Side-chain swaps in a minibinder against a transglycosylase SLT domain-containing protein

A glutamate in a surface loop marks this site on the target, a transglycosylase SLT domain-containing protein. Around it lie aromatic residues on helices and arginines on loops. The binder is a three-helix minibinder of 63 residues. All structures and outcomes here come from computation, and none from experiment.

Target sequence: MDQLLTLPISPRDFVDKIVAPALALLPDAMDTPQARVMLTAIALQESALNARRQMPTGPARGLLQFEEGTRASRGGVWGVYLHEASRFWLDRLCRARGVPFAPREIWSALETDDVLAAGVARLLLFTDPRRLPAIHDTNGAWDLYARTWRPGKPHPTKWPDNHRRARQAAGVTDQP

Starting binder: MDKKEIYQALAEIKLKIQEIRSRKNDIDDEEDKEFEKLSKEIDKMLKEVLKEAGIDLDKIEEE

Structure prediction before any mutation:
């Protein structure tokens, strides 16, 4: 396991040094501008790129703040582990990262493996049957985030700025 | 074609649907609903292929 980037991580470094390597471990079609924007916006919303565990306390781990979840709830890591569209790719991602293919082990590794965390997050987005939102569709991106991360205490007022910052970090022009 | 190959082909189709929708600027609501329906049908097929291969996702237990 290589050294972790020092917190706080800039959004640009998150894209270049975490998201891009994570997406390189997944099928090429999963690496799109829309995916990079979504992952970065979610990480900004969930941890501000400044925490790898839930603060001040709680079960969420990693820059994308995954809970382990349960078989019954199908939330968190368990949701990605049990979903028919993501399970195969999660197994391959775990092999690439040297993590045992089990929800507890994956969840535990998220605190110390940012590439794994971004990859698991991409697979959670893949489980949704709807399209990834267009890169400027801030409201659609919020709806996807809310639907997939299911935050207990959503903070929608921060989202437009976090989505804008994510677009900038991913190299997307804001306006024609 | 074995079960793993079928699974991978279906997963690649789902990825293609997602990619096509992501690049289009002018998908109307009816087209979006049709893509969503197709994506859900592929998920159903993926689950069936896994079950035929001996993996029943509804029966995986916690330790």
């Amino acid at each position: 396991m290589d050294q972790l980037l020092t917190l706080p991580i800039s959004p640009r470094d998150f894209v270049d040094k975490i998201v891009a390597p994570a997406l390189a471990l997944l099928p090429d079609a999963m690496d799109t501008p829309q995916a990079r924007v979504m992952l970065t916006a979610i990480a900004l919303q969930e941890s501000a790129l400044n925490a790898r565990r839930q603060m001040p306390t709680g079960p969420a781990r990693g820059l994308l703040q995954f809970e382990e979840g349960t078989r019954a709830s199908r939330g968190g890591v368990w949701g990605v582990y049990l979903h028919e569209a993501s399970r195969f790719w999660l197994d391959r991602l775990c092999r690439a990262r040297g993590v045992p293919f089990a929800p507890r082990e994956i969840w535990s590794a998220l605190e110390t493996d940012d590439v794994l965390a971004a990859g698991v997050a991409r697979l959670l987005l893949f489980t949704d049957p709807r399209r990834l939102p267009a890169i400027h569709d801030t409201n659609g991106a919020w709806d996807l985030y809310a639907r997939t991360w299911r935050p207990g205490k959503p903070h929608p007022t921060k989202w437009p700025d976090n989505h804008r910052r994510a677009r900038q970090a991913a190299g997307v022009t804001d306006q024609p | 074609m074995d079960k793993k190959e079928i699974y991978q082909a279906l997963a690649e189709i789902k990825l293609k649907i997602q990619e096509i929708r992501s690049r289009k600027n002018d998908i109307d609501d009816e087209e979006d609903k049709e893509f969503e329906k197709l994506s859900k049908e592929i998920d159903k097929m993926l689950k069936e292929v896994l079950k035929e291969a001996g993996i029943d996702l509804d029966k995986i237990e916690e330790e």

Each round makes swaps in the best binder so far, the incumbent. Residues belong to the binder unless identified as the target's.

Round 1. K14T/D43Y changes Lys14, which rests on target Ala85 and Phe126, and Asp43, which lies against the like-charged target Glu84. Predicted binding weakens relative to the starting design. The pose shifts, Thr14 keeps only target Phe126, and Tyr43 makes scant contact. Tyr7 also loses its hydrogen bond to the target Glu84 backbone, so poorer fit may outweigh any relief of repulsion.

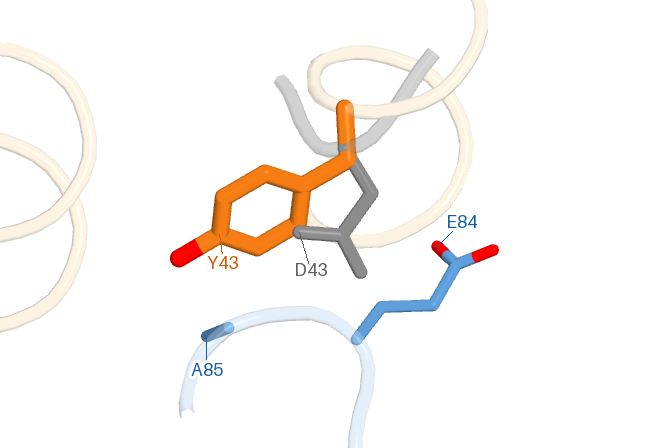
D43Y near target Glu84 and Ala85, with the old side chain gray, the new one orange and target residues blue. Each close-up shows one of several predicted models, with close polar atoms joined by dashes; the text follows the consensus of the predictions, so the two can differ.

Round 2. L15Q/E36P/K59L replaces Leu15, seated on target Pro27, Ala29, Met30 and Phe126; Glu36, salt-bridged to target Arg130; and Lys59, which grazes target Arg71. The predicted consequence is a large loss. No reliable pose emerges. A polar amide on a hydrophobic patch and a proline within helix 2 are both plausible causes.

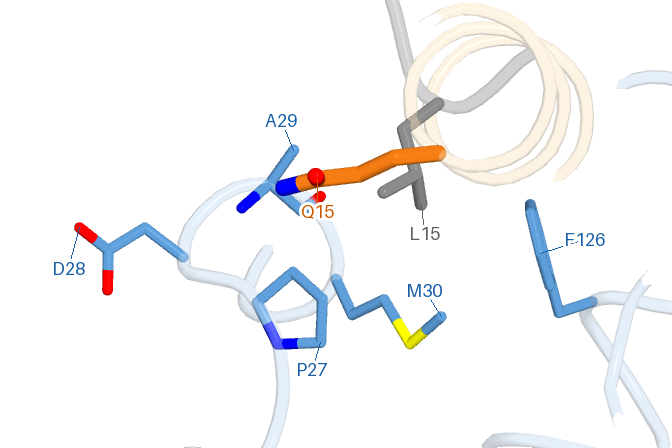
L15Q, laid onto the incumbent's pose, with target Pro27, Ala29, Met30 and Phe126.

Round 3. L57N/D58Q alters helix 3, where Leu57 lies on target Leu82, Glu84 and Arg87, and Asp58 pairs with target Arg74. Predicted binding moves downward. Asn57 only brushes target Arg71, and Gln58 has no lasting partner. Losing nonpolar packing and a salt bridge together probably loosens this helix.

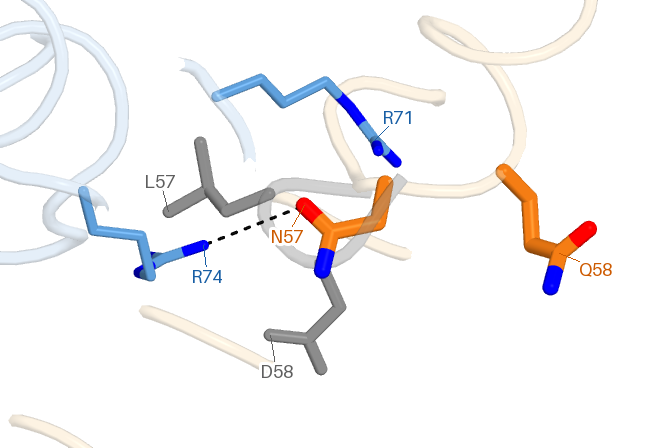
L57N/D58Q with target Arg71 and Arg74.

Round 4. E61A shortens Glu61, a helix 3 residue in faint contact with target Arg71 and Trp78. The computed verdict on binding is an improvement, and the swap is kept. Ala61 packs against target Leu82, and Gln18 gains a hydrogen bond to the target Asp128 backbone. A small, helix-favoring methyl group probably suits the leucine's surface better than a carboxylate.

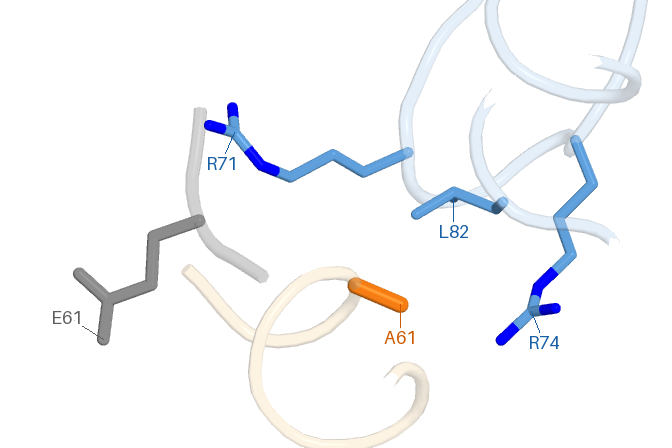
E61A with target Arg71, Arg74 and Leu82.

Round 5. K14H/K24L changes Lys14, on target Ala85 and Phe126, and Lys24, a loop residue with no steady partner. Binding is predicted to weaken relative to the incumbent. His14 keeps both contacts and Leu24 makes none, but Tyr7 loses hydrogen bonds to the backbone of target Glu84 and Ala85. Helix 1 may be seated less well.

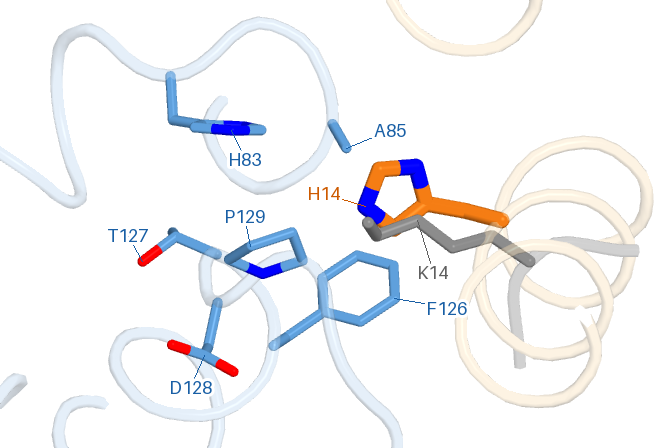
K14H with target Ala85, Phe126 and their neighbors.

Round 6. Q8R/R23N/K40E replaces Gln8, on target Phe88 and Trp89; Arg23, which skims target Gln34; and Lys40, on target Pro129. The modelled effect on complex formation is a loss. Asn23 and Glu40 keep the old contacts, while Arg8 leaves target Trp89 and approaches target Arg92. Repulsion between these arginines may contribute.

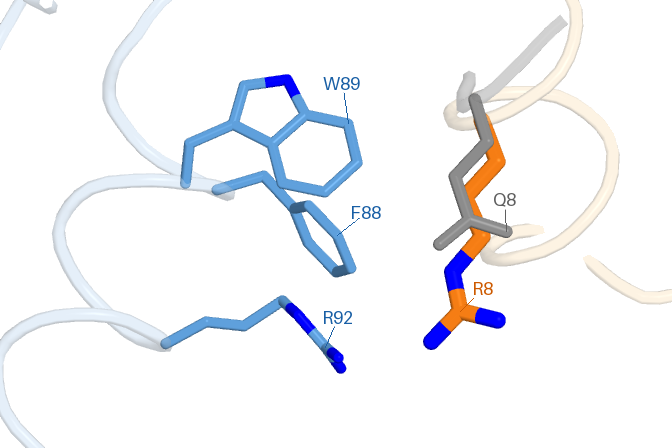
Q8R with target Phe88, Trp89 and Arg92.

Round 7. K14H alone again replaces the helix 1 lysine lying on target Ala85 and Phe126. Predicted binding falls sharply. His14 touches both residues, yet the pose shifts and Tyr7 loses the same hydrogen bonds as in round 5. Like threonine, histidine may lack the flexible reach that lets lysine fit without disturbing the helix.

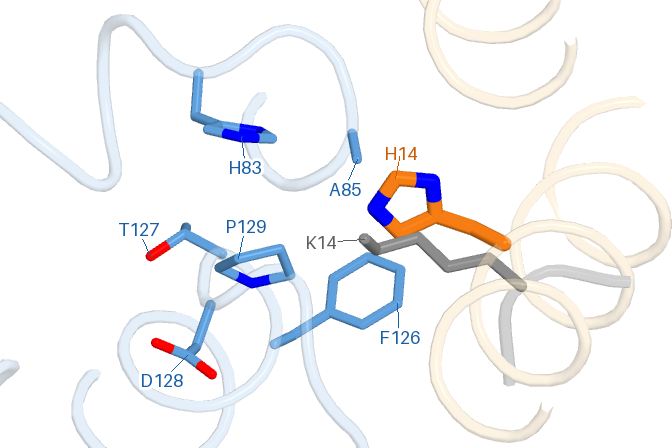
K14H with target His83, Ala85 and Phe126 to Pro129.

Round 8. S22N/K24L/L46M changes Ser22, which touches target Gln34 and hydrogen-bonds to the target Leu132 backbone; the unengaged Lys24; and Leu46, on target Glu84 and Ala85. Modelled binding improves, and all three swaps carry forward. Asn22 and Leu24 lightly touch target Arg131, and Met46 keeps the leucine's partners. Tyr7 and Ala11 gain contacts with target Phe88, and Leu15 with target Trp89. Helix 1 may sit better on these aromatics, though no single swap can be credited.

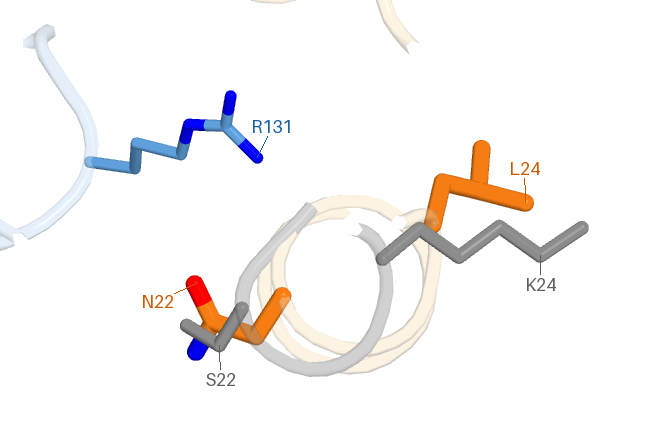
S22N/K24L with target Arg131.

Round 9. N22R/D43K replaces Asn22, at the fringe of target Arg131, and Asp43, now hydrogen-bonded to target His83 beside Glu84. Predicted binding is far weaker than the incumbent's. The model finds no dependable pose. Lysine might seem to complement target Glu84, but it may forfeit the hydrogen bond, while Arg22 could repel target Arg131.

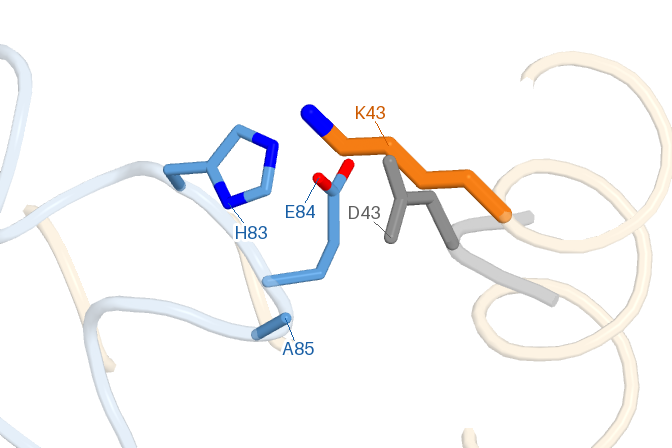
D43K, laid onto the incumbent's pose, with target His83, Glu84 and Ala85.

Round 10. R21H changes Arg21, which hydrogen-bonds to the target Pro129 backbone and lies along target Arg130 and Arg131. It makes essentially no difference to predicted binding, and the incumbent stays. His21 packs on target Arg131 and bonds to it through its own backbone, apparently trading one set of contacts for a comparable one.

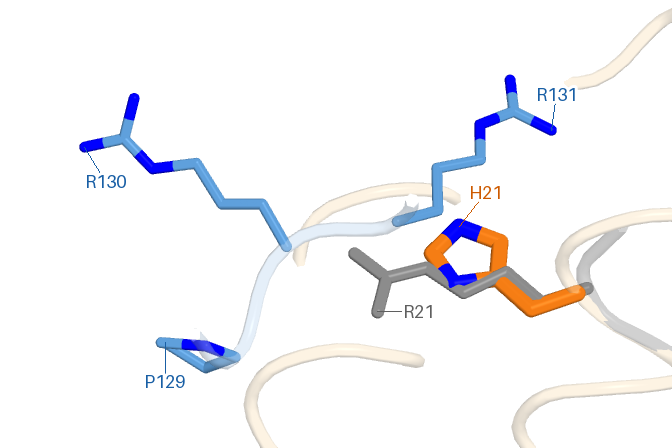
R21H with target Pro129, Arg130 and Arg131.

Round 11. L15R/K47H replaces Leu15, now on target Pro27, Met30, Trp89 and Phe126, and Lys47, against target Glu84. The predicted direction is steeply downward. No trustworthy pose results. Burying a charge among nonpolar groups is a likely cost, although the histidine may share the blame.

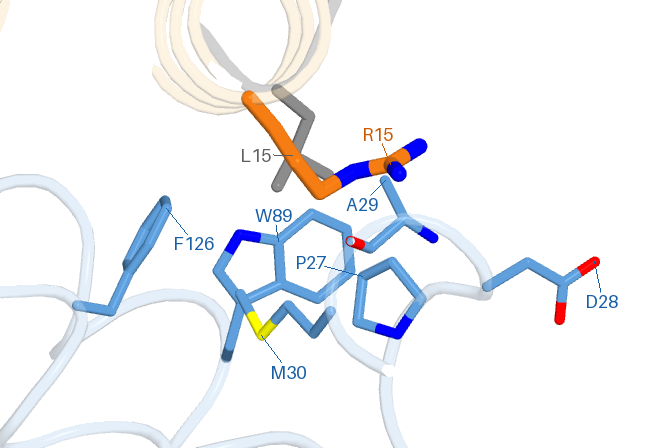
L15R, laid onto the incumbent's pose, with target Pro27, Met30, Trp89 and Phe126.

Round 12. Q8H/L15Y/K47R changes Gln8, on target Phe88, together with Leu15 on the hydrophobic patch and Lys47 by target Glu84. Computed binding worsens greatly. His8 keeps its contact, and Tyr15 trades target Met30 for Ala29. Arg47 forms a salt bridge with target Glu84 but nears target Arg74. Tyrosine's bulk or arginine repulsion may matter, but the contacts do not explain so large a drop.

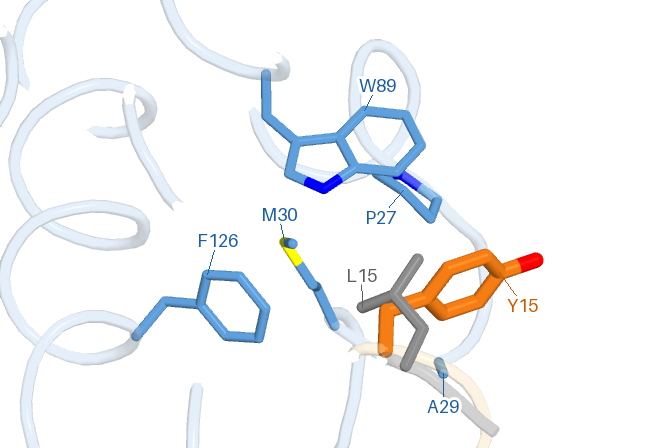
L15Y with target Pro27, Ala29, Met30, Trp89 and Phe126.

Round 13. K40S/D58L replaces Lys40, on target Pro129, and Asp58, salt-bridged to target Arg74. Binding is predicted to weaken markedly. Both new residues only graze those partners. Serine is probably too short to cover the proline, and leucine cannot supply the charge pair, which was also lost in round 3.

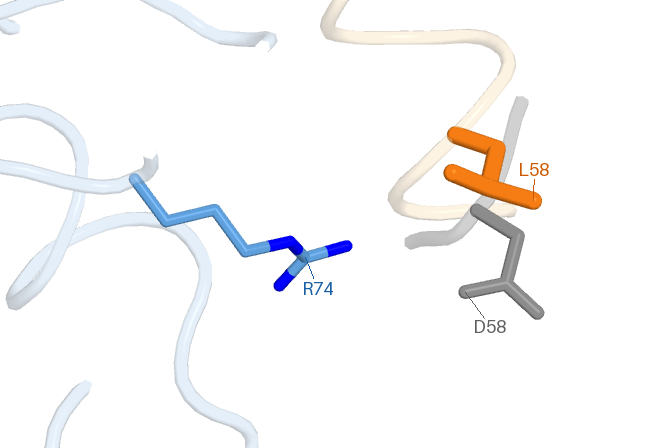
D58L with target Arg74.

Round 14. Y7W/L15K/I55T changes Tyr7, which packs on target Phe88 and hydrogen-bonds to the backbone there and at target Glu84; Leu15, on the hydrophobic patch; and Ile55, a loop residue brushing target Arg87. The predicted consequence is a heavy loss. No pose can be assigned with confidence. Tryptophan lacks tyrosine's hydroxyl and lysine brings charge to the patch, so either could unseat helix 1.

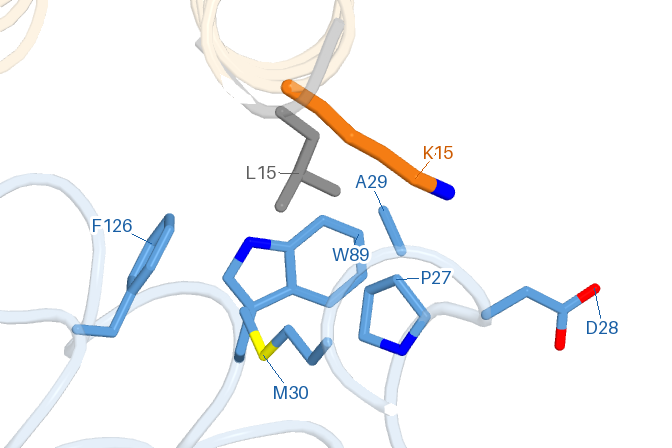
L15K, laid onto the incumbent's pose, with target Pro27, Met30, Trp89 and Phe126.

Round 15. R21H/E31Q/D43N replaces Arg21, on the target's Pro129 loop; Glu31, which has no stable contact; and Asp43, bonded to target His83. Predicted binding heads downward. His21 behaves as before, Gln31 stays unengaged, and Asn43 lies on target Glu84 without the hydrogen bond. Since R21H alone was neutral, that lost bond or the removal of two negative charges facing an arginine-rich site may be responsible.

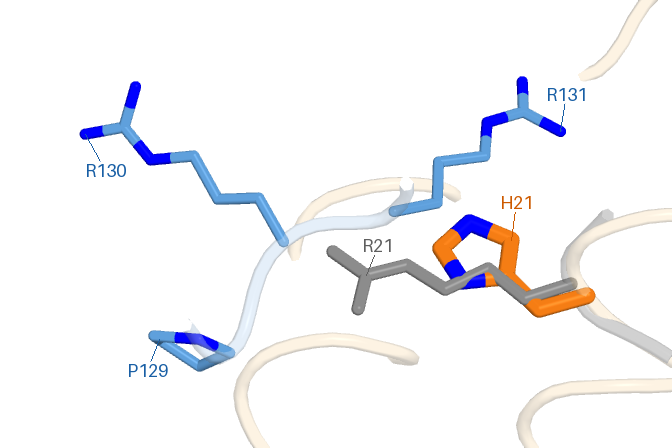
R21H with target Pro129, Arg130 and Arg131.

Round 16. K40L/I42V changes two helix 2 residues: Lys40, on target Pro129, and Ile42, which has no regular partner. The computed verdict is improved binding, and both swaps are kept. Leu40 covers the proline, while Val42 remains off the interface. Asn22 bonds to the target Ala29 backbone, and target Arg131 gains a hydrogen bond from the Ile27 backbone and a salt bridge with Asp29. Leucine plausibly suits the proline ring better than a charged or short side chain, although valine's share is unresolved.

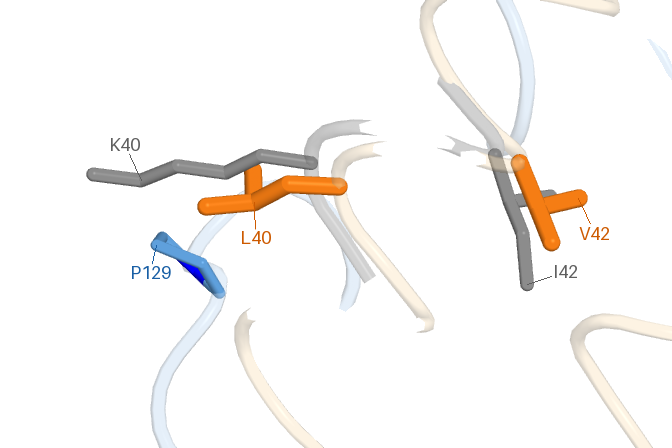
K40L/I42V with target Pro129.

Round 17. Y7E/K47Y replaces Tyr7, engaged with target Phe88 and the Glu84 backbone, and Lys47, beside target Glu84. Predicted binding is much weaker than the incumbent's. No convincing pose is found. The pair removes an aromatic contact, brings a negative charge toward target Glu84 and withdraws a positive one, any of which could contribute.

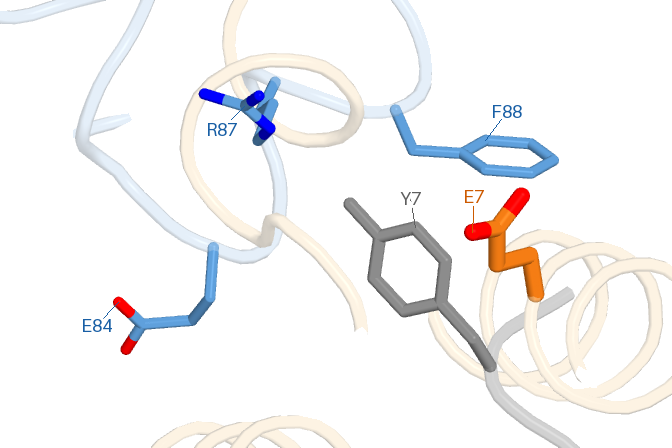
Y7E, laid onto the incumbent's pose, with target Glu84, Arg87 and Phe88.

The best design is that of round 16, carrying S22N/K24L/K40L/I42V/L46M/E61A. It is predicted to bind far better than the start, with a confidently modelled interface.

Final binder: MDKKEIYQALAEIKLKIQEIRNRLNDIDDEEDKEFEKLSLEVDKMMKEVLKEAGIDLDKIAEE

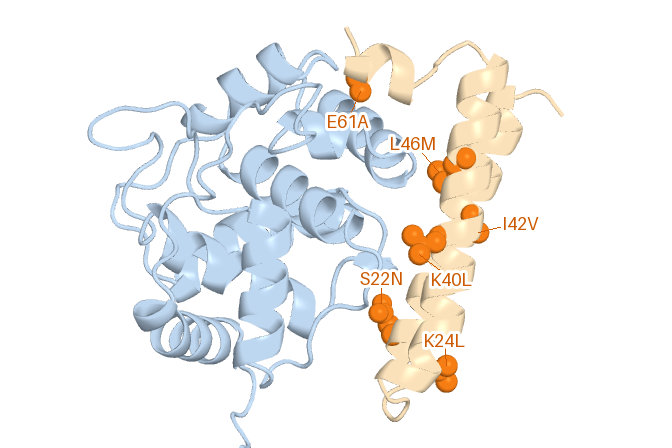
The final complex, with the target pale blue, the binder pale orange and side chains that differ from the start as orange spheres.

The predictions favor a binder whose first helix lies across the target's nonpolar surface, with tyrosine at position 7 for packing on target Phe88 and backbone hydrogen bonding, flexible lysine at 14 over target Ala85 and Phe126, and leucine at 15 on target Pro27, Trp89 and Phe126. Elsewhere they favor nonpolar side chains: leucine at 40 on target Pro129, and leucine at 57 and alanine at 61 toward target Leu82. Acidic residues suit the target's arginines, with Asp58 meeting target Arg74 and Asp29 meeting target Arg131. Around target Glu84 they favor Met46, Lys47 and, despite its like charge, Asp43. Position 21 accepts arginine or histidine.

They disfavor histidine at 14, polar, charged or bulky residues at 15, replacing Tyr7 or Asp58, and new positive charges near the target's arginines. Only the results for E61A, K14H and R21H rest on single swaps; the other preferences are inferred from combined changes and modelled contacts.